The target is a helix-turn-helix DNA binding domain protein from Wizardvirus. The site spans several helices, their neighbouring loops and the C-terminal tail.

Target sequence: MTAVKASDVMDLPEVATAVGWTIQSARVMYSRSRWNRDAGTPGRADLPPPLRTVSGRYPIWARADIEAWMTRRTKRSEHQPHE

The binder is an antibody Fv with a heavy chain (HC) and a light chain (LC), each numbered sequentially. Residues marked HC or LC, and all swaps, belong to the binder.

Starting design: VH: EVQLVESGGGLVQPGGSLRLSCAASGFFLLYQTTNWVRQAPGKGLEWVGEIRSKLIGSTTHYAESVKGRFTISRDDSKNSLYLQMNSLKTEDTAVYYCARDYLSLPGEPFVQMEPQPWGQGTTVTVSS VL: DIVMTQTPLSLSVTPGQPASISCKSSQSLLSSDGDTLLNWVLQKPGQSPQRLIYEVSNRFSGVPDRFSGSGSGTDFTLKISRVEAEDVGVYYCMQSLKLRTFGQGTKLEIK

The predicted pose of the binder on its target:
Amino acid sequence: MTAVKASDVMDLPEVATAVGWTIQSARVMYSRSRWNRDAGTPGRADLPPPLRTVSGRYPIWARADIEAWMTRRTKRSEHQPHE
Amino acid sequence: EVQLVESGGGLVQPGGSLRLSCAASGFFLLYQTTNWVRQAPGKGLEWVGEIRSKLIGSTTHYAESVKGRFTISRDDSKNSLYLQMNSLKTEDTAVYYCARDYLSLPGEPFVQMEPQPWGQGTTVTVSS
Amino acid sequence: DIVMTQTPLSLSVTPGQPASISCKSSQSLLSSDGDTLLNWVLQKPGQSPQRLIYEVSNRFSGVPDRFSGSGSGTDFTLKISRVEAEDVGVYYCMQSLKLRTFGQGTKLEIK
Repeated sequence: MTAVKASDVMDLPEVATAVGWTIQSARVMYSRSRWNRDAGTPGRADLPPPLRTVSGRYPIWARADIEAWMTRRTKRSEHQPHE
Repeated sequence: EVQLVESGGGLVQPGGSLRLSCAASGFFLLYQTTNWVRQAPGKGLEWVGEIRSKLIGSTTHYAESVKGRFTISRDDSKNSLYLQMNSLKTEDTAVYYCARDYLSLPGEPFVQMEPQPWGQGTTVTVSS
Repeated sequence: DIVMTQTPLSLSVTPGQPASISCKSSQSLLSSDGDTLLNWVLQKPGQSPQRLIYEVSNRFSGVPDRFSGSGSGTDFTLKISRVEAEDVGVYYCMQSLKLRTFGQGTKLEIK
């Protein structure tokens, strides 16, 4: 049950905040993810494709795509219950 | 700006109950594992428990010293974390902090993690 | 279950001189992902704790590069290459492999 839902989309500052990166690190990662995609060699750790790029510069993602990306990248040790 | 603010501390008798709150701003608690840590007067830091992010199941885990007496919960609509403390003992007297973990994602050489702040703490005193 | 032991418990340093703090764990902190889950936390006088280092050697943004962490397995070290007055406080190591456990703390003072 989600009484107050975040928007269905995220921009790069929101992505950086969600993973705890500096905004500069997020920009570097986005740039490299875009480069790899354009070259046909996407890396497993790369940010997913954005839904669109506003004014050719500002990527917007589906929140679900960012959630899936974060889940895939979360380390196995963080997934396991402590026992 | 990322902030965590604890509240709800106070004076309570042994055997009593108290609920602490931690209000988060600048990030979503839902996507973060968040911890309660306490510090008894003049002592070091002691981990109390966690609630894990939604992404890994929102499970809770506790230190043995508080298991069965304390319950951690999260309210997504208020972006707030709670610590329900029951059957309080004098040894539970401490300043209680909340703190988020980082997501440990593999990164490139230029990936830097923002400082992961703690709250300012809220004081719980358990005495007769 | 994992016990964290720090030495020394107190350290007095002349400004500009190096400092070194040892932390030993009762079990290896190497995770199944190949990361070693050892963290360093500083609590300055009158302040809330702050994170310094995660996964042995990675500094959080804003932590000066005079702080460095090293070690593996069960033996870890935090080094401050040149101690400054602002470095005064209590330093804790903390494992995050199985639940979380703090060391006893090392109080750093300026002579």

All structures and binding effects here are computed, and nothing is measured. Each variant is built on, and compared with, the best design so far, called the working design.

Problem: HC Phe28, in CDR-H1, only grazes target Arg63. Would HC p.Phe28Leu hurt how this binder sticks to the target?

Solution: No, it is predicted to help, and this variant becomes the working design. Leucine also just grazes Arg63, while HC Glu114 stops packing against target Gly20. These contacts do not explain the gain.

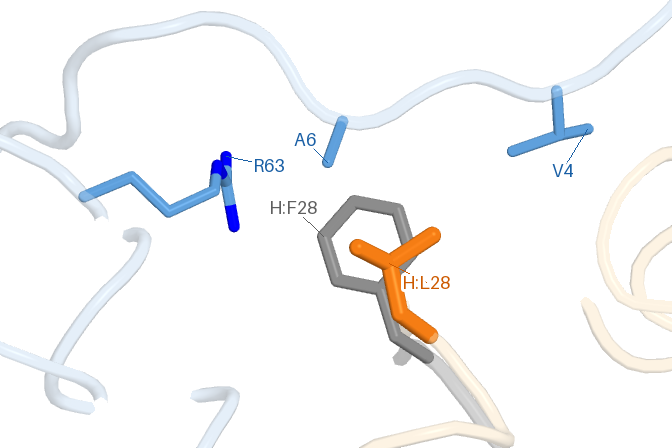
HC p.Phe28Leu near target Val4, Ala6 and Arg63, with the old side chain gray, the new one orange and target residues blue. Each close-up shows one of several predicted models, with close polar atoms joined by dashes; the text goes by what most predictions agree on, which may be fewer bonds.

Problem: HC Glu114, in CDR-H3, shares a backbone hydrogen bond with target Gly20 and rests against Thr22. LC Ser32, in CDR-L1, hydrogen-bonds through its backbone to target Arg76. Does combining HC p.Glu114His with LC p.Ser32Trp damage the interface?

Solution: Yes, predicted binding suffers greatly. No reliable bound structure emerges, so the new contacts are unknown. Either ring might crowd a close backbone contact, but the two effects cannot be separated.

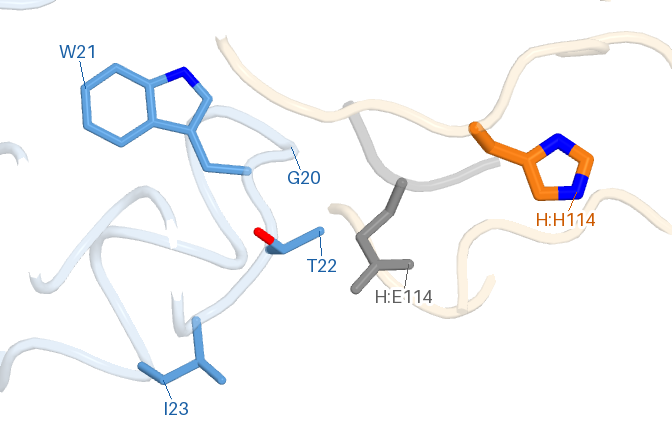
HC p.Glu114His beside target Gly20, Trp21, Thr22 and Ile23.

Problem: In CDR-H1, HC Phe27 brushes target Thr17, while HC Tyr31 hydrogen-bonds to target Arg63 and Glu67 and lies against Glu67 and Met70. Do HC p.Phe27Leu and HC p.Tyr31Val together make the association less stable?

Solution: Yes, the modelled association becomes far less stable, and the binder cannot be placed with confidence. Valine lacks tyrosine's reach and hydroxyl, a plausible cause, although the swap at HC 27 may contribute.

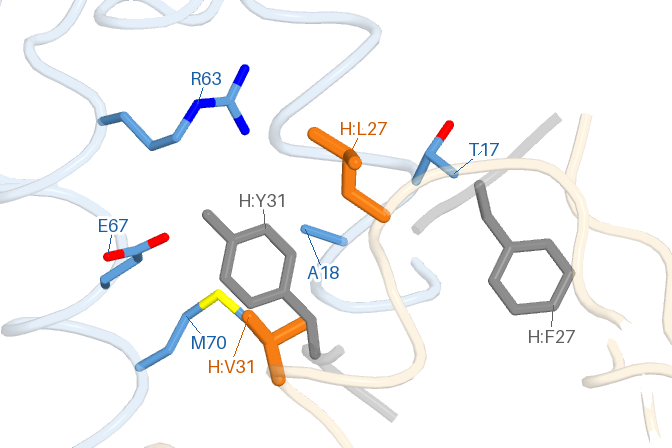
HC p.Tyr31Val and HC p.Phe27Leu with target Thr17, Ala18, Arg63, Glu67 and Met70.

Problem: HC p.Tyr31Phe keeps the ring that meets target Glu67 and Met70 and removes the hydroxyl facing Arg63 and Glu67. Could you tell me whether it improves affinity?

Solution: No, predicted affinity drops sharply, leaving no trustworthy model of the complex. Since only the hydroxyl is missing, its hydrogen bonds to these charged residues probably matter greatly.

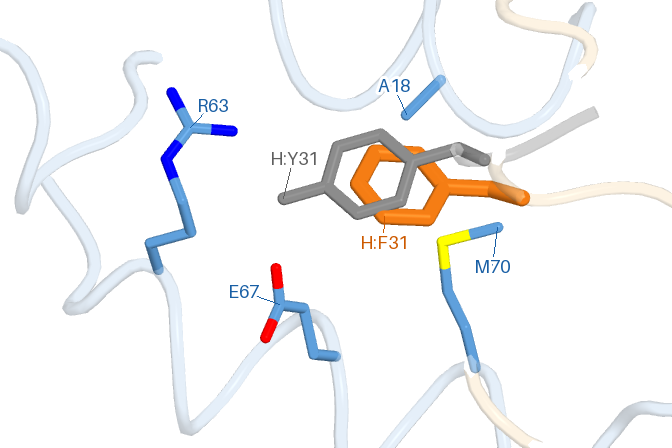
HC p.Tyr31Phe among target Ala18, Arg63, Glu67 and Met70.

Problem: HC Gln112, in CDR-H3, leans on target Thr22 and hydrogen-bonds through its backbone to Thr22 and Ser25. LC Lys98, in CDR-L3, skims target His82. Would HC p.Gln112Asn with LC p.Lys98Ser hurt binding?

Solution: Yes, the pair is predicted to hurt. HC Asn112 has no lasting contact, and LC Ser98 only brushes target Ser77 and His79. The binder shifts, gaining packing at target Thr17, Ala18 and Gly20 but losing hydrogen bonds to Arg63 and Glu78. The shorter amide may fit poorly against Thr22, though either swap could be responsible.

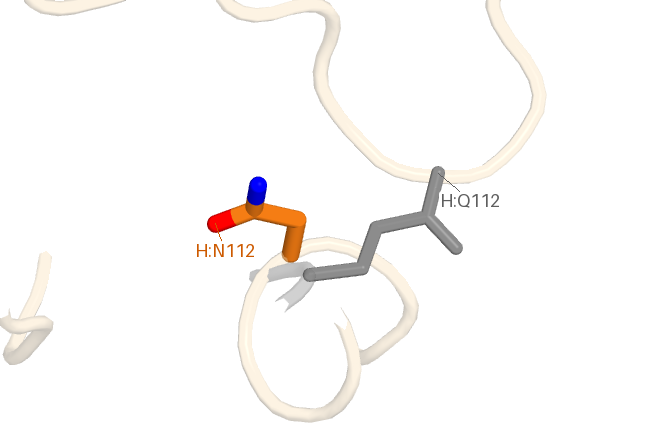
HC p.Gln112Asn, with the old binder laid onto the new pose and no target residue near enough to draw.

Problem: HC Gln112 contacts target Thr22 and Ser25, and LC Ser61, in CDR-L2, just reaches that same threonine. Would you be able to tell me whether HC p.Gln112Asp with LC p.Ser61Thr damages the interface?

Solution: Yes, binding is expected to suffer. Neither new residue keeps hold of the target. The binder moves, adding packing at target Ala18 and Trp21 but losing hydrogen bonds to Arg63 and Arg73. Both variants that shorten HC 112 lose ground, suggesting that length matters, though neither isolates it.

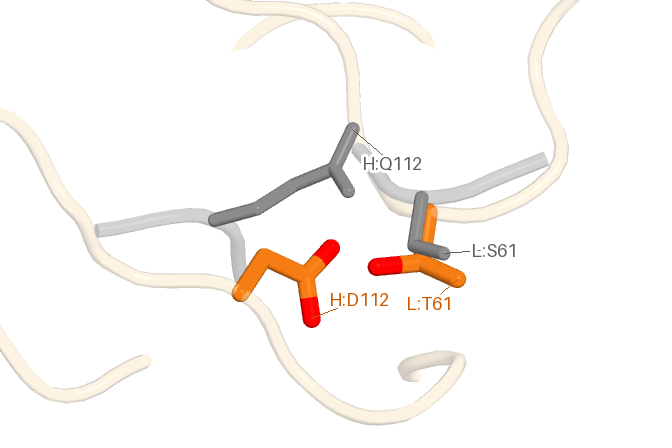
HC p.Gln112Asp and LC p.Ser61Thr, with the old binder laid onto the new pose and no target residue within drawing range.

Problem: HC Arg52, in CDR-H2, hydrogen-bonds to the backbone of target Glu78 and Gln80 and lies along Glu78. Does HC p.Arg52Tyr make the association less stable?

Solution: Yes, it is computed to be much less stable, with no dependable bound arrangement. A rigid, neutral tyrosine probably cannot replace a flexible, positive hydrogen-bond donor beside this glutamate.

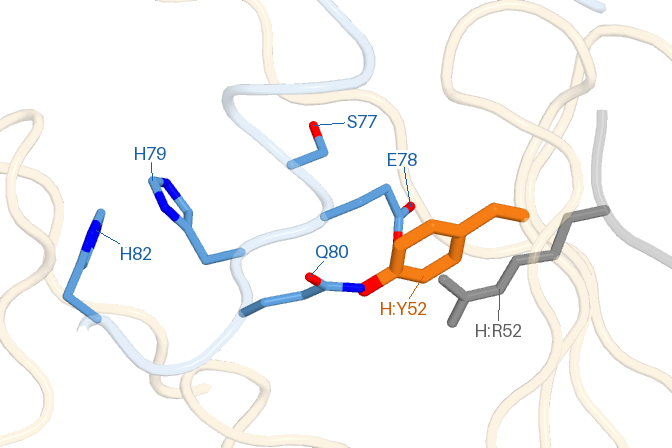
HC p.Arg52Tyr beside target Ser77, Glu78, His79, Gln80 and His82.

Problem: HC Ser104, in CDR-H3, nestles against target Lys75 and Glu78 and hydrogen-bonds to both. LC Asp35, in CDR-L1, forms a salt bridge with that lysine. Does HC p.Ser104Asn with LC p.Asp35Asn improve affinity?

Solution: No, predicted affinity falls steeply, and the binder's placement is uncertain. Losing a negative charge beside the lysine is a likely cause, but this pair alone cannot establish it.

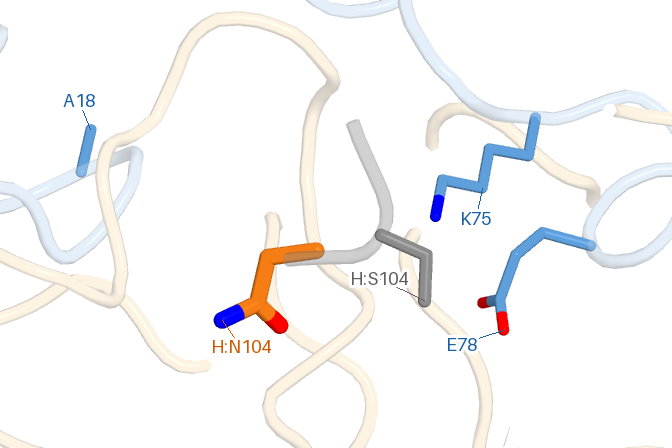
HC p.Ser104Asn, laid onto the earlier design's pose, with target Ala18, Lys75 and Glu78.

Problem: HC Ile56, in CDR-H2, sits against target Thr74, Glu78 and His79. Would HC p.Ile56Arg hurt how the binder sticks?

Solution: Yes, it is predicted to hurt. The arginine meets target Arg76 and makes a salt bridge and a hydrogen bond with Glu78. However, HC Arg52 loses its hydrogen bond to that glutamate, and contacts with target Arg73 and Lys75 also go. The two binder arginines may compete for one partner.

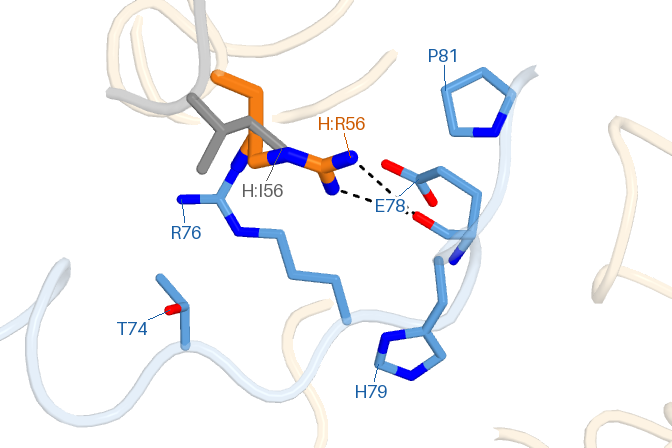
HC p.Ile56Arg with target Thr74, Arg76, Glu78, His79 and Pro81.

Problem: LC Asp33, in CDR-L1, touches target Lys75 and Arg76 and hydrogen-bonds to the backbone of Arg76 and Ser77. Does LC p.Asp33Asn damage the interface?

Solution: Yes, modelled binding suffers. Asparagine keeps only the Arg76 contacts, and heavy-chain hydrogen bonds to target Arg73 and Glu78 disappear. This positively charged stretch seems to prefer an acid to a neutral amide of similar shape.

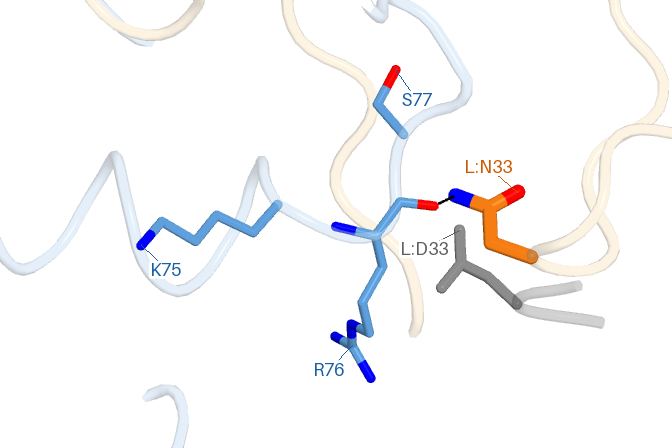
LC p.Asp33Asn next to target Lys75, Arg76 and Ser77.

Problem: HC Phe110, in CDR-H3, rests on target Val28 and Met29. Does HC p.Phe110Leu make the association less stable?

Solution: Yes, predicted stability declines. Leucine merely grazes target Arg32, and HC Pro106 loses its hydrogen bond to target Arg73. The broad aromatic ring probably covers this hydrophobic patch better than a smaller side chain can.

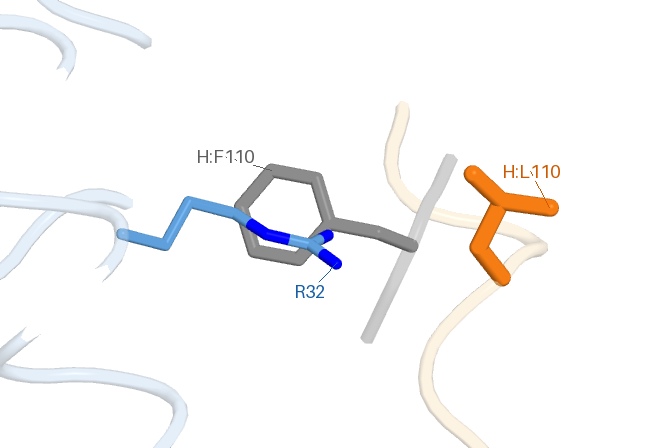
HC p.Phe110Leu near target Arg32, with the old binder laid onto the new pose.

Problem: LC p.Asp35Asn, now on its own, neutralizes a CDR-L1 salt-bridge partner of target Lys75. I'd be obliged if you could tell me whether it improves affinity.

Solution: No, computed affinity drops heavily, and no convincing complex results. The charge appears crucial. This swap could by itself account for the earlier result with HC p.Ser104Asn, whose own effect remains unknown.

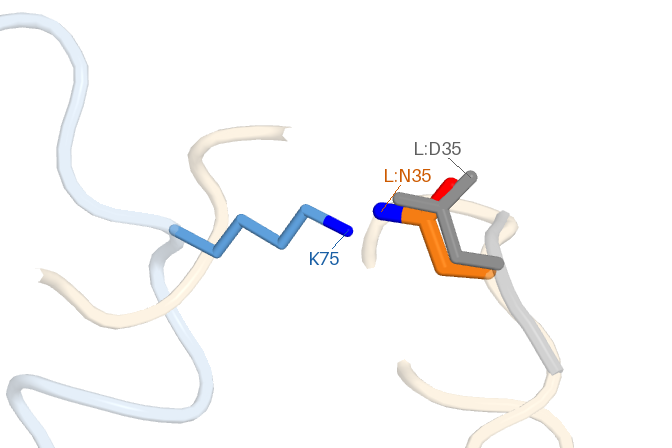
LC p.Asp35Asn, laid onto the earlier design's pose, beside target Lys75.

Problem: HC Pro106, in CDR-H3, presses against target Arg73 and Lys75, and its backbone hydrogen-bonds to Arg73. Would HC p.Pro106Glu hurt binding?

Solution: No, it is actually predicted to help a great deal, and the swap joins the working design. Glutamate keeps the Arg73 contacts, adds a backbone-to-backbone hydrogen bond there and forms a salt bridge with target Arg44. The backbone of HC Ser104 also gains a bond to target Glu78. The benefit likely comes from two things proline lacks: a negative charge and a backbone NH.

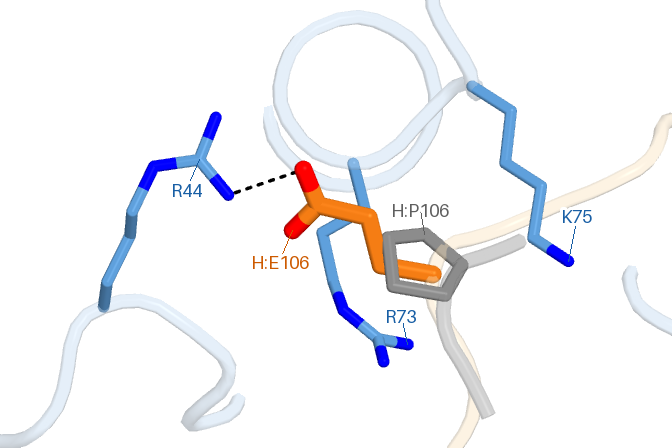
HC p.Pro106Glu with target Arg44, Arg73 and Lys75.

Problem: HC Val111, in CDR-H3, is tucked against target Trp21. Can you tell me whether HC p.Val111Ala damages the interface?

Solution: Yes, predicted binding suffers badly. Alanine still touches Trp21, but hydrogen bonds to target Ala18 and Arg63 and a salt bridge to Glu78 are lost elsewhere. Valine's branched bulk may brace the loop, though the local contacts do not explain so large a loss.

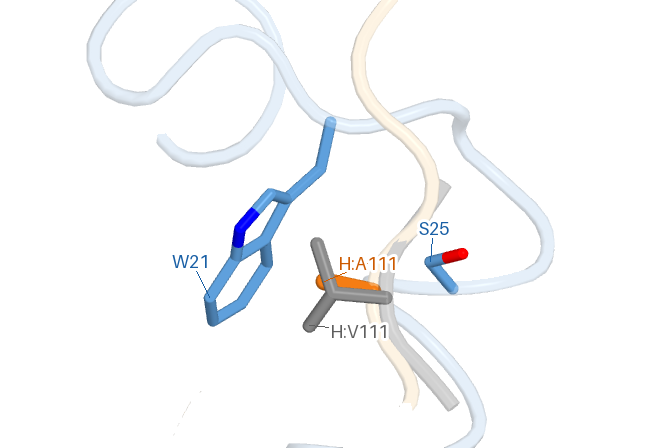
HC p.Val111Ala beside target Trp21 and Ser25.

Problem: HC Gly107, in CDR-H3, lightly touches target Arg73 and Lys75, and LC Ser31, in CDR-L1, skims target Ser77. Do HC p.Gly107Ser and LC p.Ser31Asp together make the association less stable?

Solution: Yes, the modelled association is far less stable. LC Asp31 forms a salt bridge with target Lys75 and meets Ser77, while HC Ser107 grazes target Arg73. The binder shifts, bringing HC Leu28 onto target Thr17 and Ala18 but breaking other contacts, including the salt bridge from HC Arg52 to target Glu78. The loop may need glycine's flexibility, or another acid may crowd the lysine.

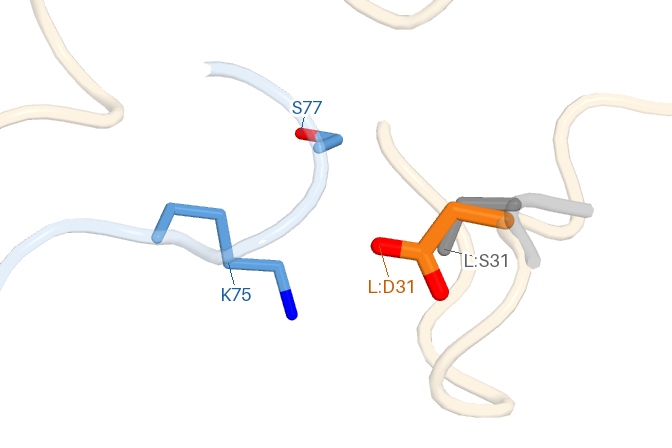
LC p.Ser31Asp near target Lys75 and Ser77, with the old binder laid onto the new pose.

Problem: In CDR-H3, HC Arg100 scarcely reaches target Thr17, while HC Ser104 packs and hydrogen-bonds with target Lys75 and Glu78. Could you tell me whether HC p.Arg100Val with HC p.Ser104Asp improves affinity?

Solution: Yes, predicted affinity improves, and both swaps enter the working design. HC Val100 makes no consistent target contact. HC Asp104 keeps serine's packing and backbone bonds, and trades a side-chain hydrogen bond to target Glu78 for a salt bridge with Lys75. That charge pairing may explain the gain, but neither swap is tested alone.

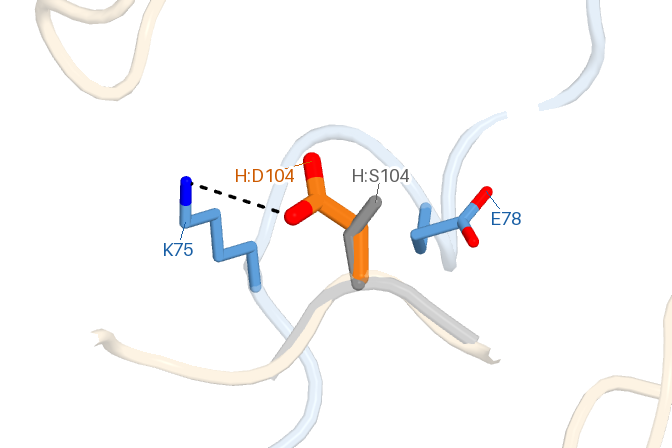
HC p.Ser104Asp with target Lys75 and Glu78.

The best design overall carries HC p.Phe28Leu, p.Arg100Val, p.Ser104Asp and p.Pro106Glu, with the light chain unchanged. It is predicted to bind far better than the start, and its interface is modelled with confidence.

Final design: VH: EVQLVESGGGLVQPGGSLRLSCAASGFLLLYQTTNWVRQAPGKGLEWVGEIRSKLIGSTTHYAESVKGRFTISRDDSKNSLYLQMNSLKTEDTAVYYCAVDYLDLEGEPFVQMEPQPWGQGTTVTVSS VL: DIVMTQTPLSLSVTPGQPASISCKSSQSLLSSDGDTLLNWVLQKPGQSPQRLIYEVSNRFSGVPDRFSGSGSGTDFTLKISRVEAEDVGVYYCMQSLKLRTFGQGTKLEIK

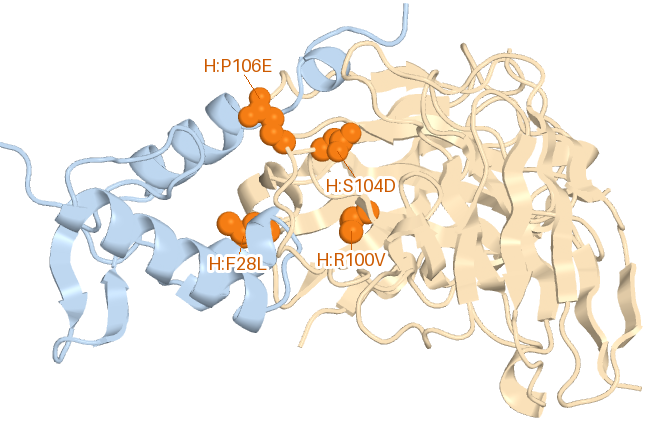
The whole final complex, with the target pale blue, the binder pale orange and side chains that differ from the start as orange spheres.

What does this target want from a binder? The predictions favor well-placed acids facing its basic residues: HC Glu106 at target Arg44 and Arg73, LC Asp33 beside target Arg76, and LC Asp35 at target Lys75, joined there by HC Asp104 and LC Glu55. They also favor hydrogen-bonding side chains, with the HC Tyr31 hydroxyl at target Arg63 and Glu67, and HC Arg52 at target Glu78.

Hydrophobic contacts are best modelled with aromatic HC Phe110 on target Val28 and Met29, branched HC Val111 on target Trp21, and HC Ile56 against target Glu78. Leucine is preferred to phenylalanine at HC 28, for reasons that remain unclear.

The predictions argue against neutralizing the CDR-L1 aspartates, removing the HC Tyr31 hydroxyl, putting tyrosine at HC 52 or shrinking HC 110 or 111. Paired swaps suggest, less firmly, keeping HC Gly107, Gln112 and Glu114. They also weigh against adding a salt bridge where it comes at the cost of established contacts.